How can a small protein grip a surface where greasy and charged side chains sit side by side? Covering the greasy ones releases water, but covering a charge is costly unless it gains a partner. This is the problem posed by a DUF2634 domain-containing protein from Clostridium, approached here with an 80-residue helical minibinder. All structures and outcomes below are a computer model's estimates, not laboratory measurements.

Target sequence: MSIDLLFAKDLKLNYSGDIVLVTQVESKRQSIVLRLKTRKGSNMFHPDYGNDLYSMISDNITELWLKKAMSYVKECIEQDDTVIVKSIDSSFENEKRTVNFYIKYYLSEYGIEDSLDWGEEIG

Starting binder: SEQLNQDYLATLVQIQANDEAGGPEGRKRVRENIKLLKRIIRAYKKALKGKISPGEKTRLELYVVVGERIIAMAEAKLAQ

A model of the two together, with the target as the first chain:
């Protein structure tokens, strides 16, 4: 659903829904980033929580590596069943040994598409 | 910046709280909140015209649209 559809829905003077929407979308972004930053297995109470990317951090960075990394990022994000990944693009910054991800996703709870930039230093 | 984004979100919450409080003081504070929110939105619009990452662009586009809608609602209510 586009952002224009959000504002075609209801013309009543009502702050509450708009504030809840913005704060909940921001909270979801923060939750996604936290999950991506967490090594899977590092939380003994929730061992499946987190990202498998960190199992690859000492490997050589190749096209295959980037494809595997994007798959792990998608799997991590979709552990939250209210988030559907639509696309991921990645790039590697040689000087800083940083992989960057450009992630588009759909938030089923709010009926909107959102996106996130996330990077991680490798090696 | 993350501080600017935090200020944006806080200002929205303050508009609702000050509007609910009402009276001359509540209305005065809503006007002050609107001035601040307009400055923040102006900064966002400047950032959107420059180089910006796709994720930040998505965030700021939502913030501008919601912010302008809230300003319009608050200004309409103050005019009553």
């Amino acid at each position: 659903m586009s952002i224009d559809l959000l504002f075609a829905k209801d013309l009543k003077l009502n702050y509450s829904g708009d504030i809840v929407l913005v704060t909940q979308v921001e909270s979801k972004r923060q939750s996604i980033v936290l999950r991506l930053k967490t090594r899977k297995g590092s939380n003994m109470f929730h061992p499946d929580y987190g990202n498998d990317l960190y199992s690859m951090i000492s490997d050589n960075i190749t096209e295959l590596w980037l494809k595997k990394a994007m798959s792990y990022v998608k799997e991590c994000i979709e552990q939250d069943d209210t988030v559907i990944v639509k696309s991921i693009d990645s790039s590697f910054e040689n000087e800083k040994r940083t992989v960057n991800f450009y992630i588009k996703y759909y938030l089923s709870e709010y009926g909107i598409e959102d996106s996130l930039d996330w990077g991680e230093e490798i090696g | 910046s993350e501080q600017l984004n935090q200020d944006y979100l806080a200002t929205l919450v303050q508009i609702q709280a000050n509007d609910e409080a009402g009276g001359p003081e509540g209305r005065k504070r809503v006007r002050e909140n609107i001035k601040l929110l307009k400055r923040i939105i102006r900064a966002y619009k400047k950032a959107l015209k420059g180089k910006i990452s796709p994720g930040e662009k998505t965030r700021l586009e939502l913030y501008v649209v919601v912010g302008e809608r809230i300003i319009a609602m608050a200004e309409a209510k103050l005019a009553q």

The binder's first and third helices lie against a target helix running from Tyr15 to Arg29, while the start of the third meets a target strand around Asp114 to Asp117. Mutations are always in the binder. Each design is built from and compared with the reference, the best design so far, initially the starting binder.

What does R69Y do in the third helix?

Prediction: Computed binding goes down, and the pose becomes uncertain. Binder Arg69 forms a salt bridge with target Asp18 and a hydrogen bond to the backbone of target Asp10. Tyrosine is uncharged, so it probably leaves Asp18 without a good partner.

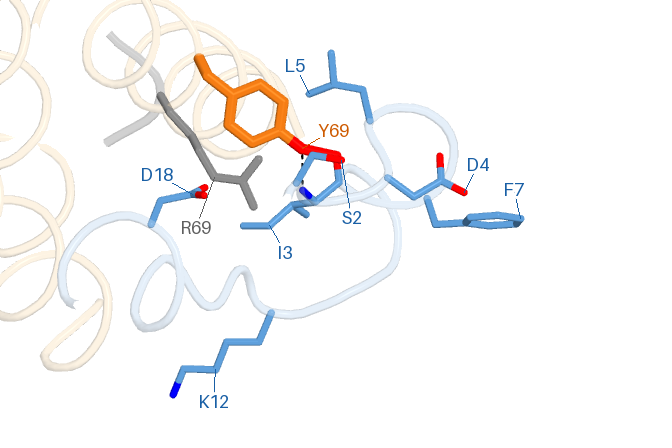
R69Y near target Phe7, Lys12 and Asp18, with the old side chain gray, the new one orange and target residues blue. In every panel, a dashed line is a polar contact in that particular model; the text goes by what most predictions agree on, which may be fewer bonds.

What about G55D with E56G, near the start of that helix?

Prediction: A large predicted loss, with no reliable placement of the binder. Both original residues hydrogen-bond through their backbones to target Asp117. A new carboxylate could repel that aspartate and a new glycine could loosen the helix, but the effects cannot be separated.

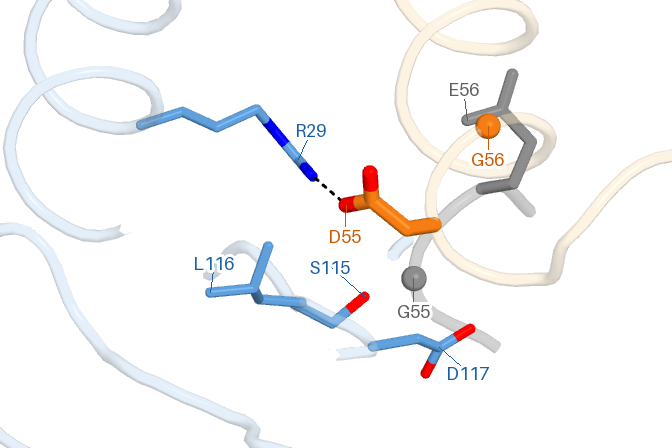
G55D and E56G with target Arg29, Ser115 and Asp117.

How do D19L and V65S fare together?

Prediction: They are expected to reduce affinity greatly, and the pose is unresolved. Binder Asp19, in the first helix, rests against target Tyr15, while binder Val65 touches target Ile3 and Phe7. One mutation removes a polar group and the other a greasy one, and this design alone cannot say which matters.

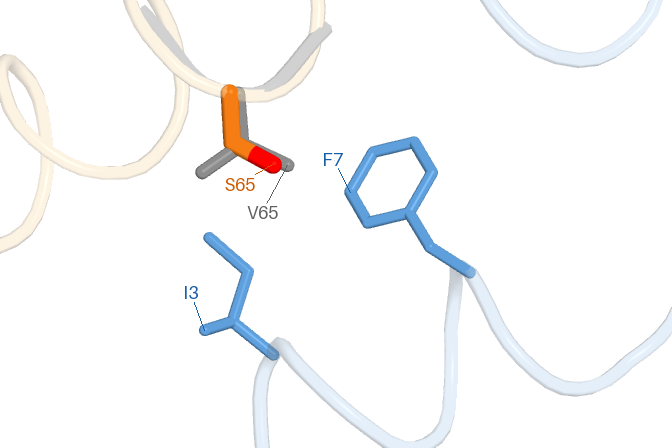
V65S laid onto the reference pose, with target Ile3 and Phe7.

What follows from R59M in the third helix?

Prediction: A predicted loss, without a trustworthy pose. Binder Arg59 pairs with target Glu26 while lying against the like-charged target Arg29. Methionine would remove both the attraction and the repulsion, and the result suggests that the attraction counts for more.

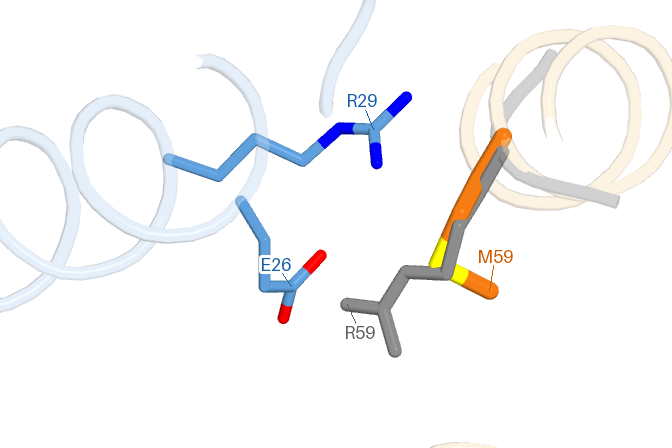
R59M with target Glu26 and Arg29.

What does V65S do alone?

Prediction: Computed binding is essentially unchanged, and the reference stays. Serine gives up valine's contacts with target Ile3 and Phe7, which seem dispensable. That points to D19L, alone or in combination, as the cause of the earlier loss.

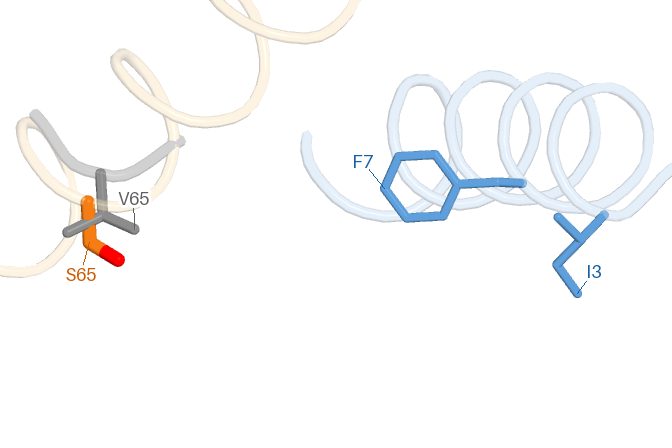
V65S with target Ile3 and Phe7.

And E61L with R69K, both in the third helix?

Prediction: Little change in expected affinity. Binder Glu61 only grazes target Ile3, and leucine finds no lasting contact. Lys69 drops the hydrogen bond to target Asp10 but keeps the salt bridge to Asp18, suggesting that charge is the important part.

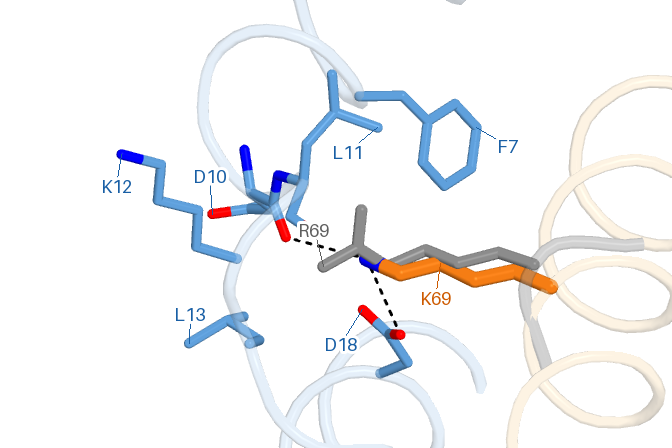
R69K with target Phe7, Asp10 and Asp18.

How does the first helix respond to Y8L?

Prediction: Computed binding falls, and the pose is in doubt. Binder Tyr8 only brushes target Val22, so its contacts do not explain the loss. The ring might support the binder's own fold.

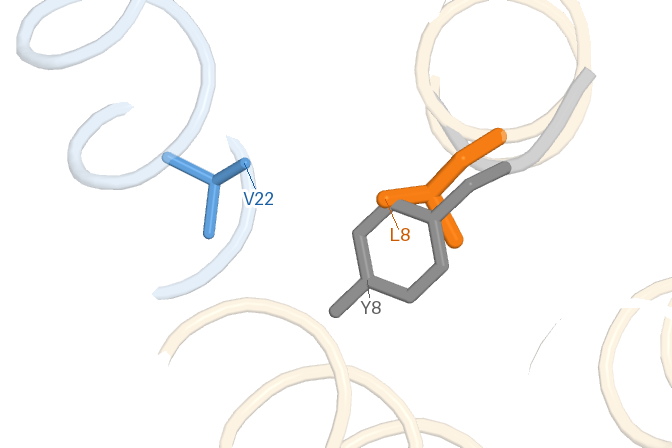
Y8L with target Val22.

What happens with I15E and D19E in the same helix?

Prediction: Expected affinity drops sharply, and no dependable pose emerges. Binder Ile15 and Asp19 both lie against target Tyr15. Glutamate at 15 puts charge where a hydrophobic side chain meets the ring, and at 19 it lengthens the acid's reach. Either could disturb the fit.

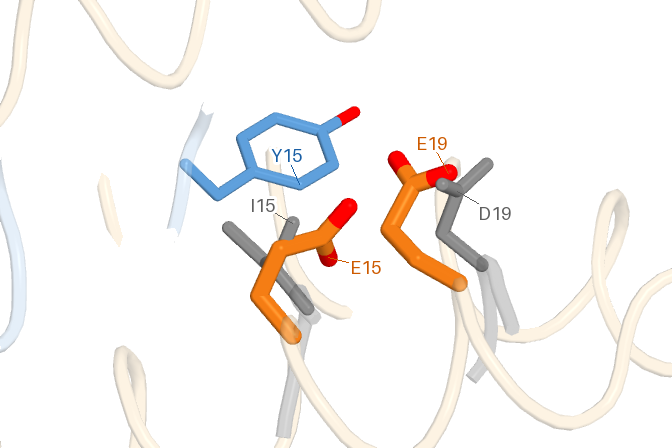
I15E and D19E laid onto the reference pose, with target Tyr15.

Where do V65L and R69E lead?

Prediction: To a predicted loss and an uncertain pose. Leucine keeps position 65 greasy, whereas glutamate reverses the charge facing target Asp18. Repulsion is the likelier cause, given the other variants at 69, though it is not isolated here.

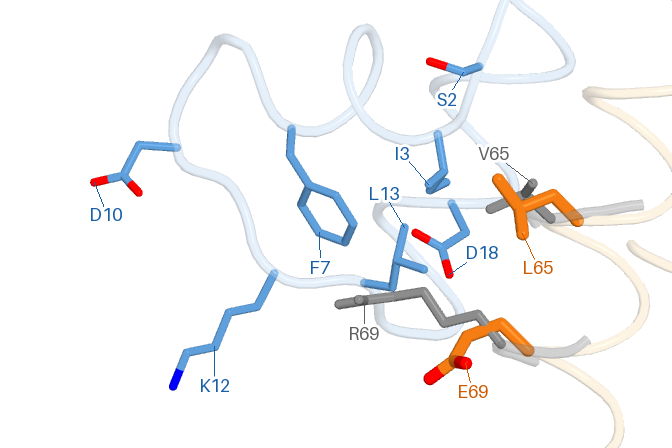
V65L and R69E with target Ile3, Phe7 and Asp18.

What if R69K is paired with K77A?

Prediction: Computed binding holds about level, so neither is kept. Lys69 again bridges to target Asp18. Binder Lys77, late in the third helix, has no persistent target contact to lose, and alanine only skims target Leu13.

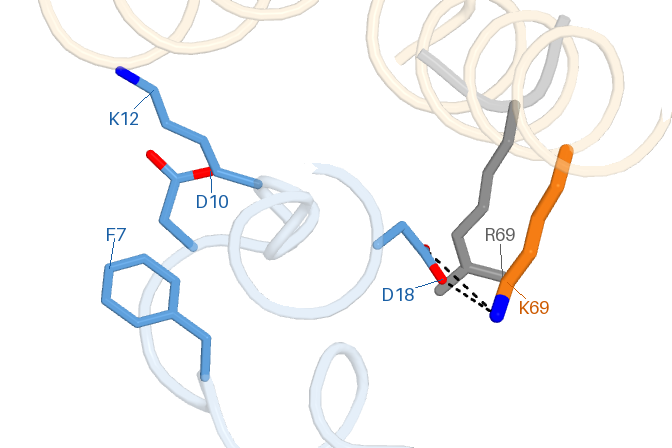
R69K with target Phe7, Asp10, Lys12 and Asp18.

What do T58S and M73R do at opposite ends of the third helix?

Prediction: They are expected to enhance affinity, and this design becomes the reference. Binder Thr58 lies against target Asp114 and hydrogen-bonds to Ser115; serine hydrogen-bonds to Asp114 and the Ser115 backbone. Arg73 keeps methionine's contacts with target Asn14 and Tyr15, adding a salt bridge to Asp18 and a hydrogen bond to the Leu13 backbone. Both offer plausible polar gains, so neither takes sole credit.

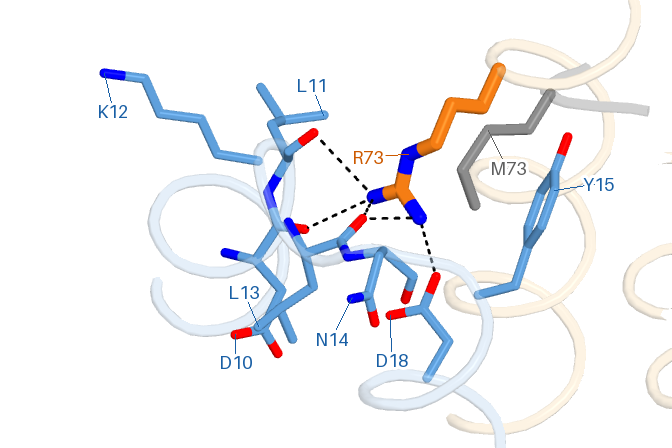
M73R with target Leu13, Asn14, Tyr15 and Asp18.

How about D19M with S53H?

Prediction: Computed binding goes far down, and the binder cannot be placed with confidence. Binder Ser53, in the loop before the third helix, hydrogen-bonds to target Asp117, where histidine may be too bulky. Binder Asp19, beside target Tyr15, has now been replaced in several large losses, though never alone.

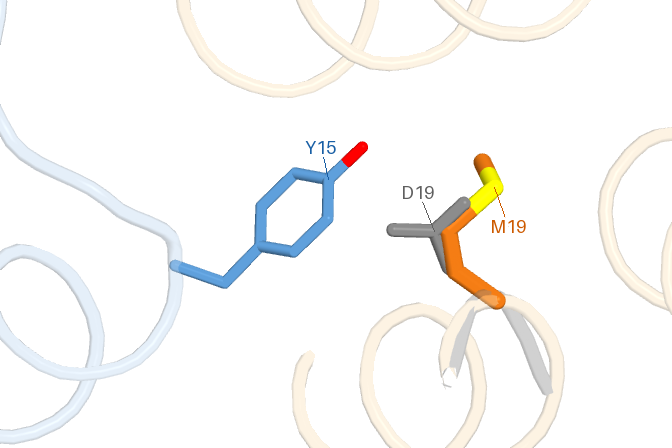
D19M laid onto the reference pose, with target Tyr15.

What comes of L9F with L62I?

Prediction: A predicted gain, and both mutations pass into the reference. Binder Leu9, in the first helix, hardly reaches target Thr23, whereas phenylalanine spreads across Val22, Thr23 and Glu26. Ile62 trades leucine's packing against target Val25 for light touches spanning the target's helix and strand. The ring's wider coverage is an appealing explanation, but it is not tested separately.

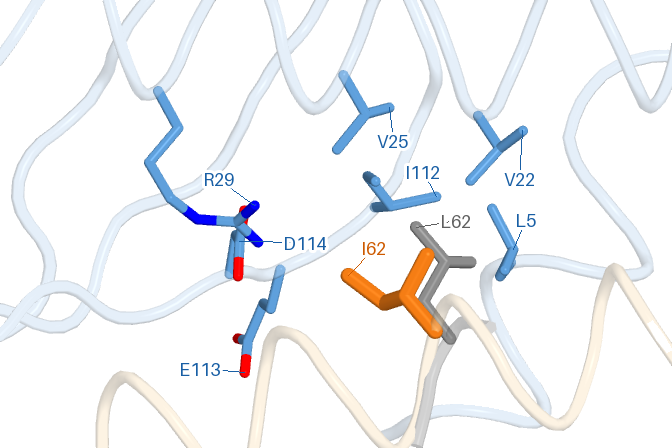
L62I with target Val22, Val25, Ile112, Glu113 and Asp114.

What is the effect of I62Y with V66N, midway along the third helix?

Prediction: A large loss in predicted affinity. Tyr62 settles against target Val22 and Val25, while Asn66 keeps valine's contact with Val22 but loses that with Asp18. Binder Ser58 also loses its hydrogen bonds to target Asp114 and the Ser115 backbone, though it forms another with Ser115. The bulky ring may displace the helix, and a polar amide may suit the greasy Val22 poorly.

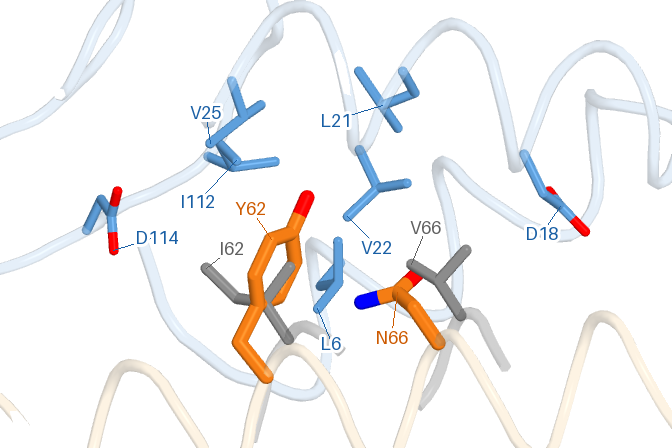
I62Y and V66N with target Asp18, Val22, Val25 and Asp114.

What does R73K change?

Prediction: Computed binding goes up, and Lys73 is carried forward. In the current reference, binder Arg73 hydrogen-bonds to the backbones of target Leu13 and Asn14 and no longer bridges to Asp18. Lysine gives up those bonds, stays against Asn14 and Tyr15, and forms the salt bridge. Its shorter side chain apparently positions the charge better.

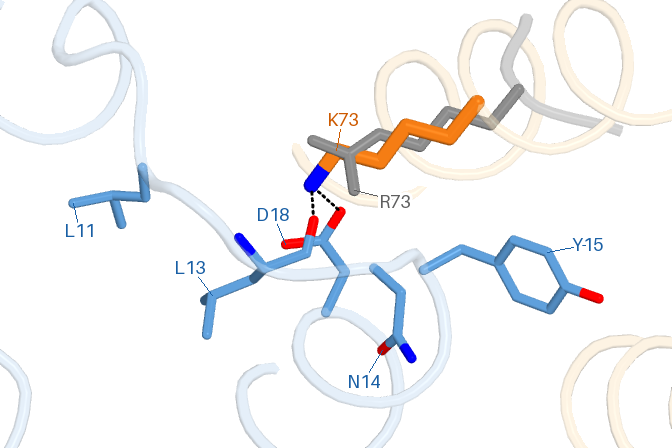
R73K with target Leu13, Asn14, Tyr15 and Asp18.

How does R59L compare?

Prediction: It is expected to reduce affinity. Leucine still lies against target Arg29 but cannot make arginine's salt bridge to Glu26, and binder Phe9 loses contact with target Thr23 and Glu26. New contacts elsewhere do not compensate. Together with R59M, this suggests that position 59 needs its charge.

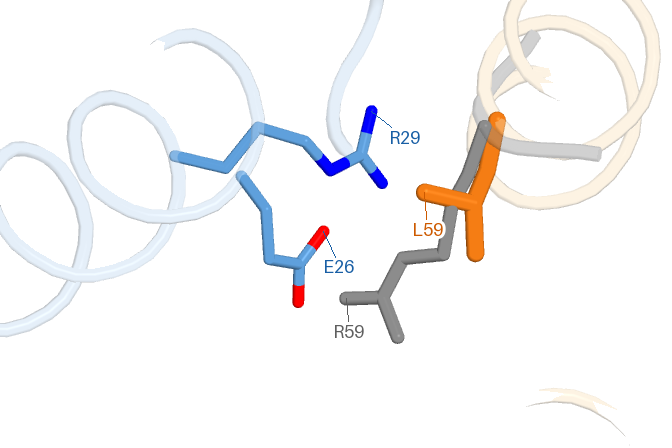
R59L with target Glu26 and Arg29.

What about F9H with L12V in the first helix?

Prediction: Computed binding declines. His9 touches target Val22 but lacks phenylalanine's contacts with Thr23 and Glu26, while Val12, like leucine, meets target Ile19. Both side chains are smaller and may cover the helix less well, although their shares are unknown.

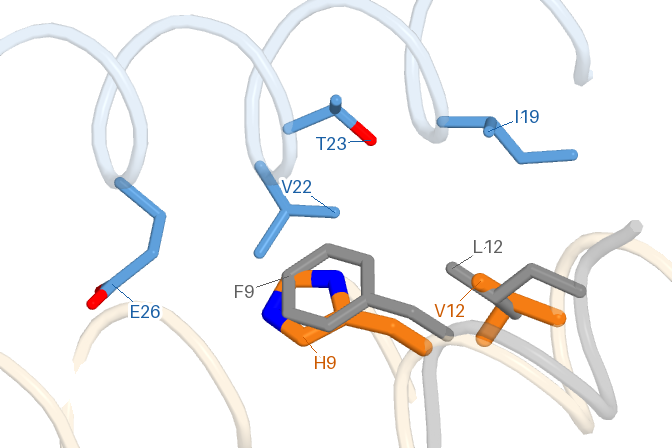
F9H and L12V with target Ile19, Val22, Thr23 and Glu26.

How do P54R and K73V fare?

Prediction: The pair brings a predicted loss. Arg54 keeps proline's contact with target Tyr102 and adds a salt bridge to Asp89. Val73 lies against target Leu13, Asn14 and Tyr15 but forfeits lysine's bridge to Asp18. That bridge may be worth more than the new one, or proline may help shape the start of the helix.

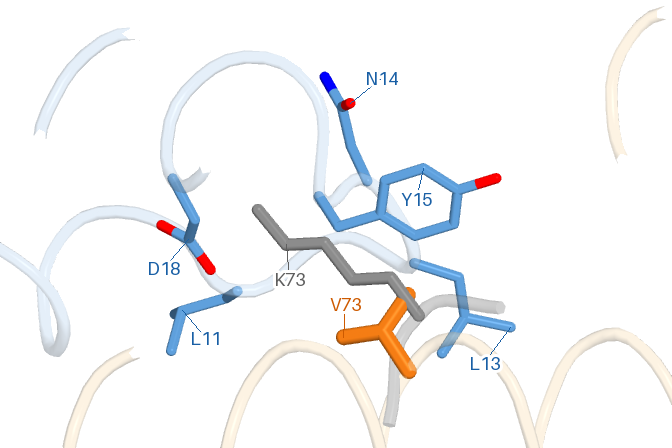
K73V with target Leu13, Asn14, Tyr15 and Asp18.

What results from G55A with I70M?

Prediction: Expected affinity falls steeply, and the pose is unreliable. Binder Gly55 makes backbone hydrogen bonds to target Arg29 and Asp117, where even a methyl group might intrude. Binder Ile70 nestles against target Tyr15, Asp18 and Ile19, and the longer, more flexible methionine may fit less snugly. Either could be responsible.

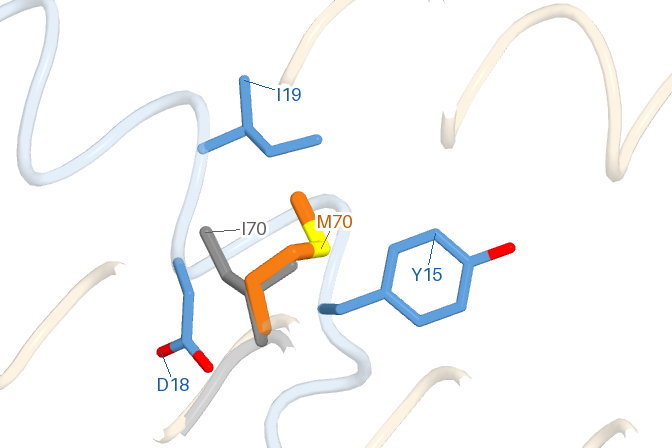
I70M laid onto the reference pose, with target Tyr15, Asp18 and Ile19.

The best design overall carries L9F, T58S, L62I and M73K. It has a confidently modelled interface and a large predicted gain over the starting binder.

Final binder: SEQLNQDYFATLVQIQANDEAGGPEGRKRVRENIKLLKRIIRAYKKALKGKISPGEKSRLEIYVVVGERIIAKAEAKLAQ

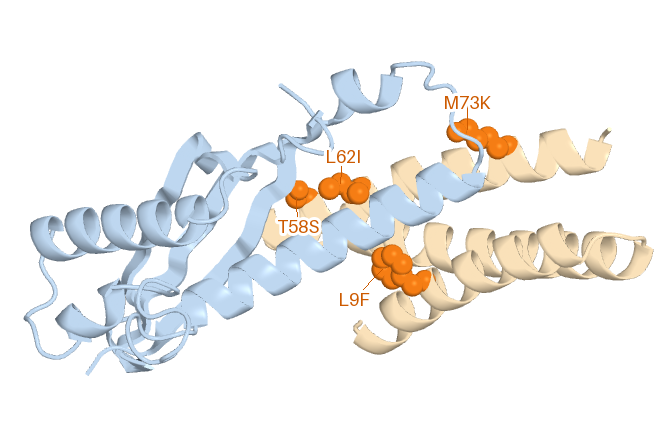
The final complex, with the target pale blue, the binder pale orange and side chains that differ from the start as orange spheres.

For this target, the predictions favor positive charges matched to the acids on its helix: arginine or lysine at binder position 69 and lysine at 73 for target Asp18, and arginine at 59 for target Glu26. Around them, they favor aromatic or branched hydrophobic side chains, with binder Tyr8, Phe9, Leu12, Ile15, Tyr63, Val66 and Ile70 covering target Tyr15, Ile19 and Val22. Binder Asp19, which hydrogen-bonds to target Tyr15 in the final model, appears worth keeping.

At the target strand, the predictions favor small binder residues, Ser53, Gly55 and Ser58, hydrogen-bonding to target Asp114, Ser115 and Asp117, though this evidence comes from paired mutations. Binder positions 61, 65 and 77 look more forgiving. The changes to avoid are removing or reversing the paired charges and, more tentatively, putting polar groups into the hydrophobic contacts or adding bulk at binder positions 53, 55 and 62.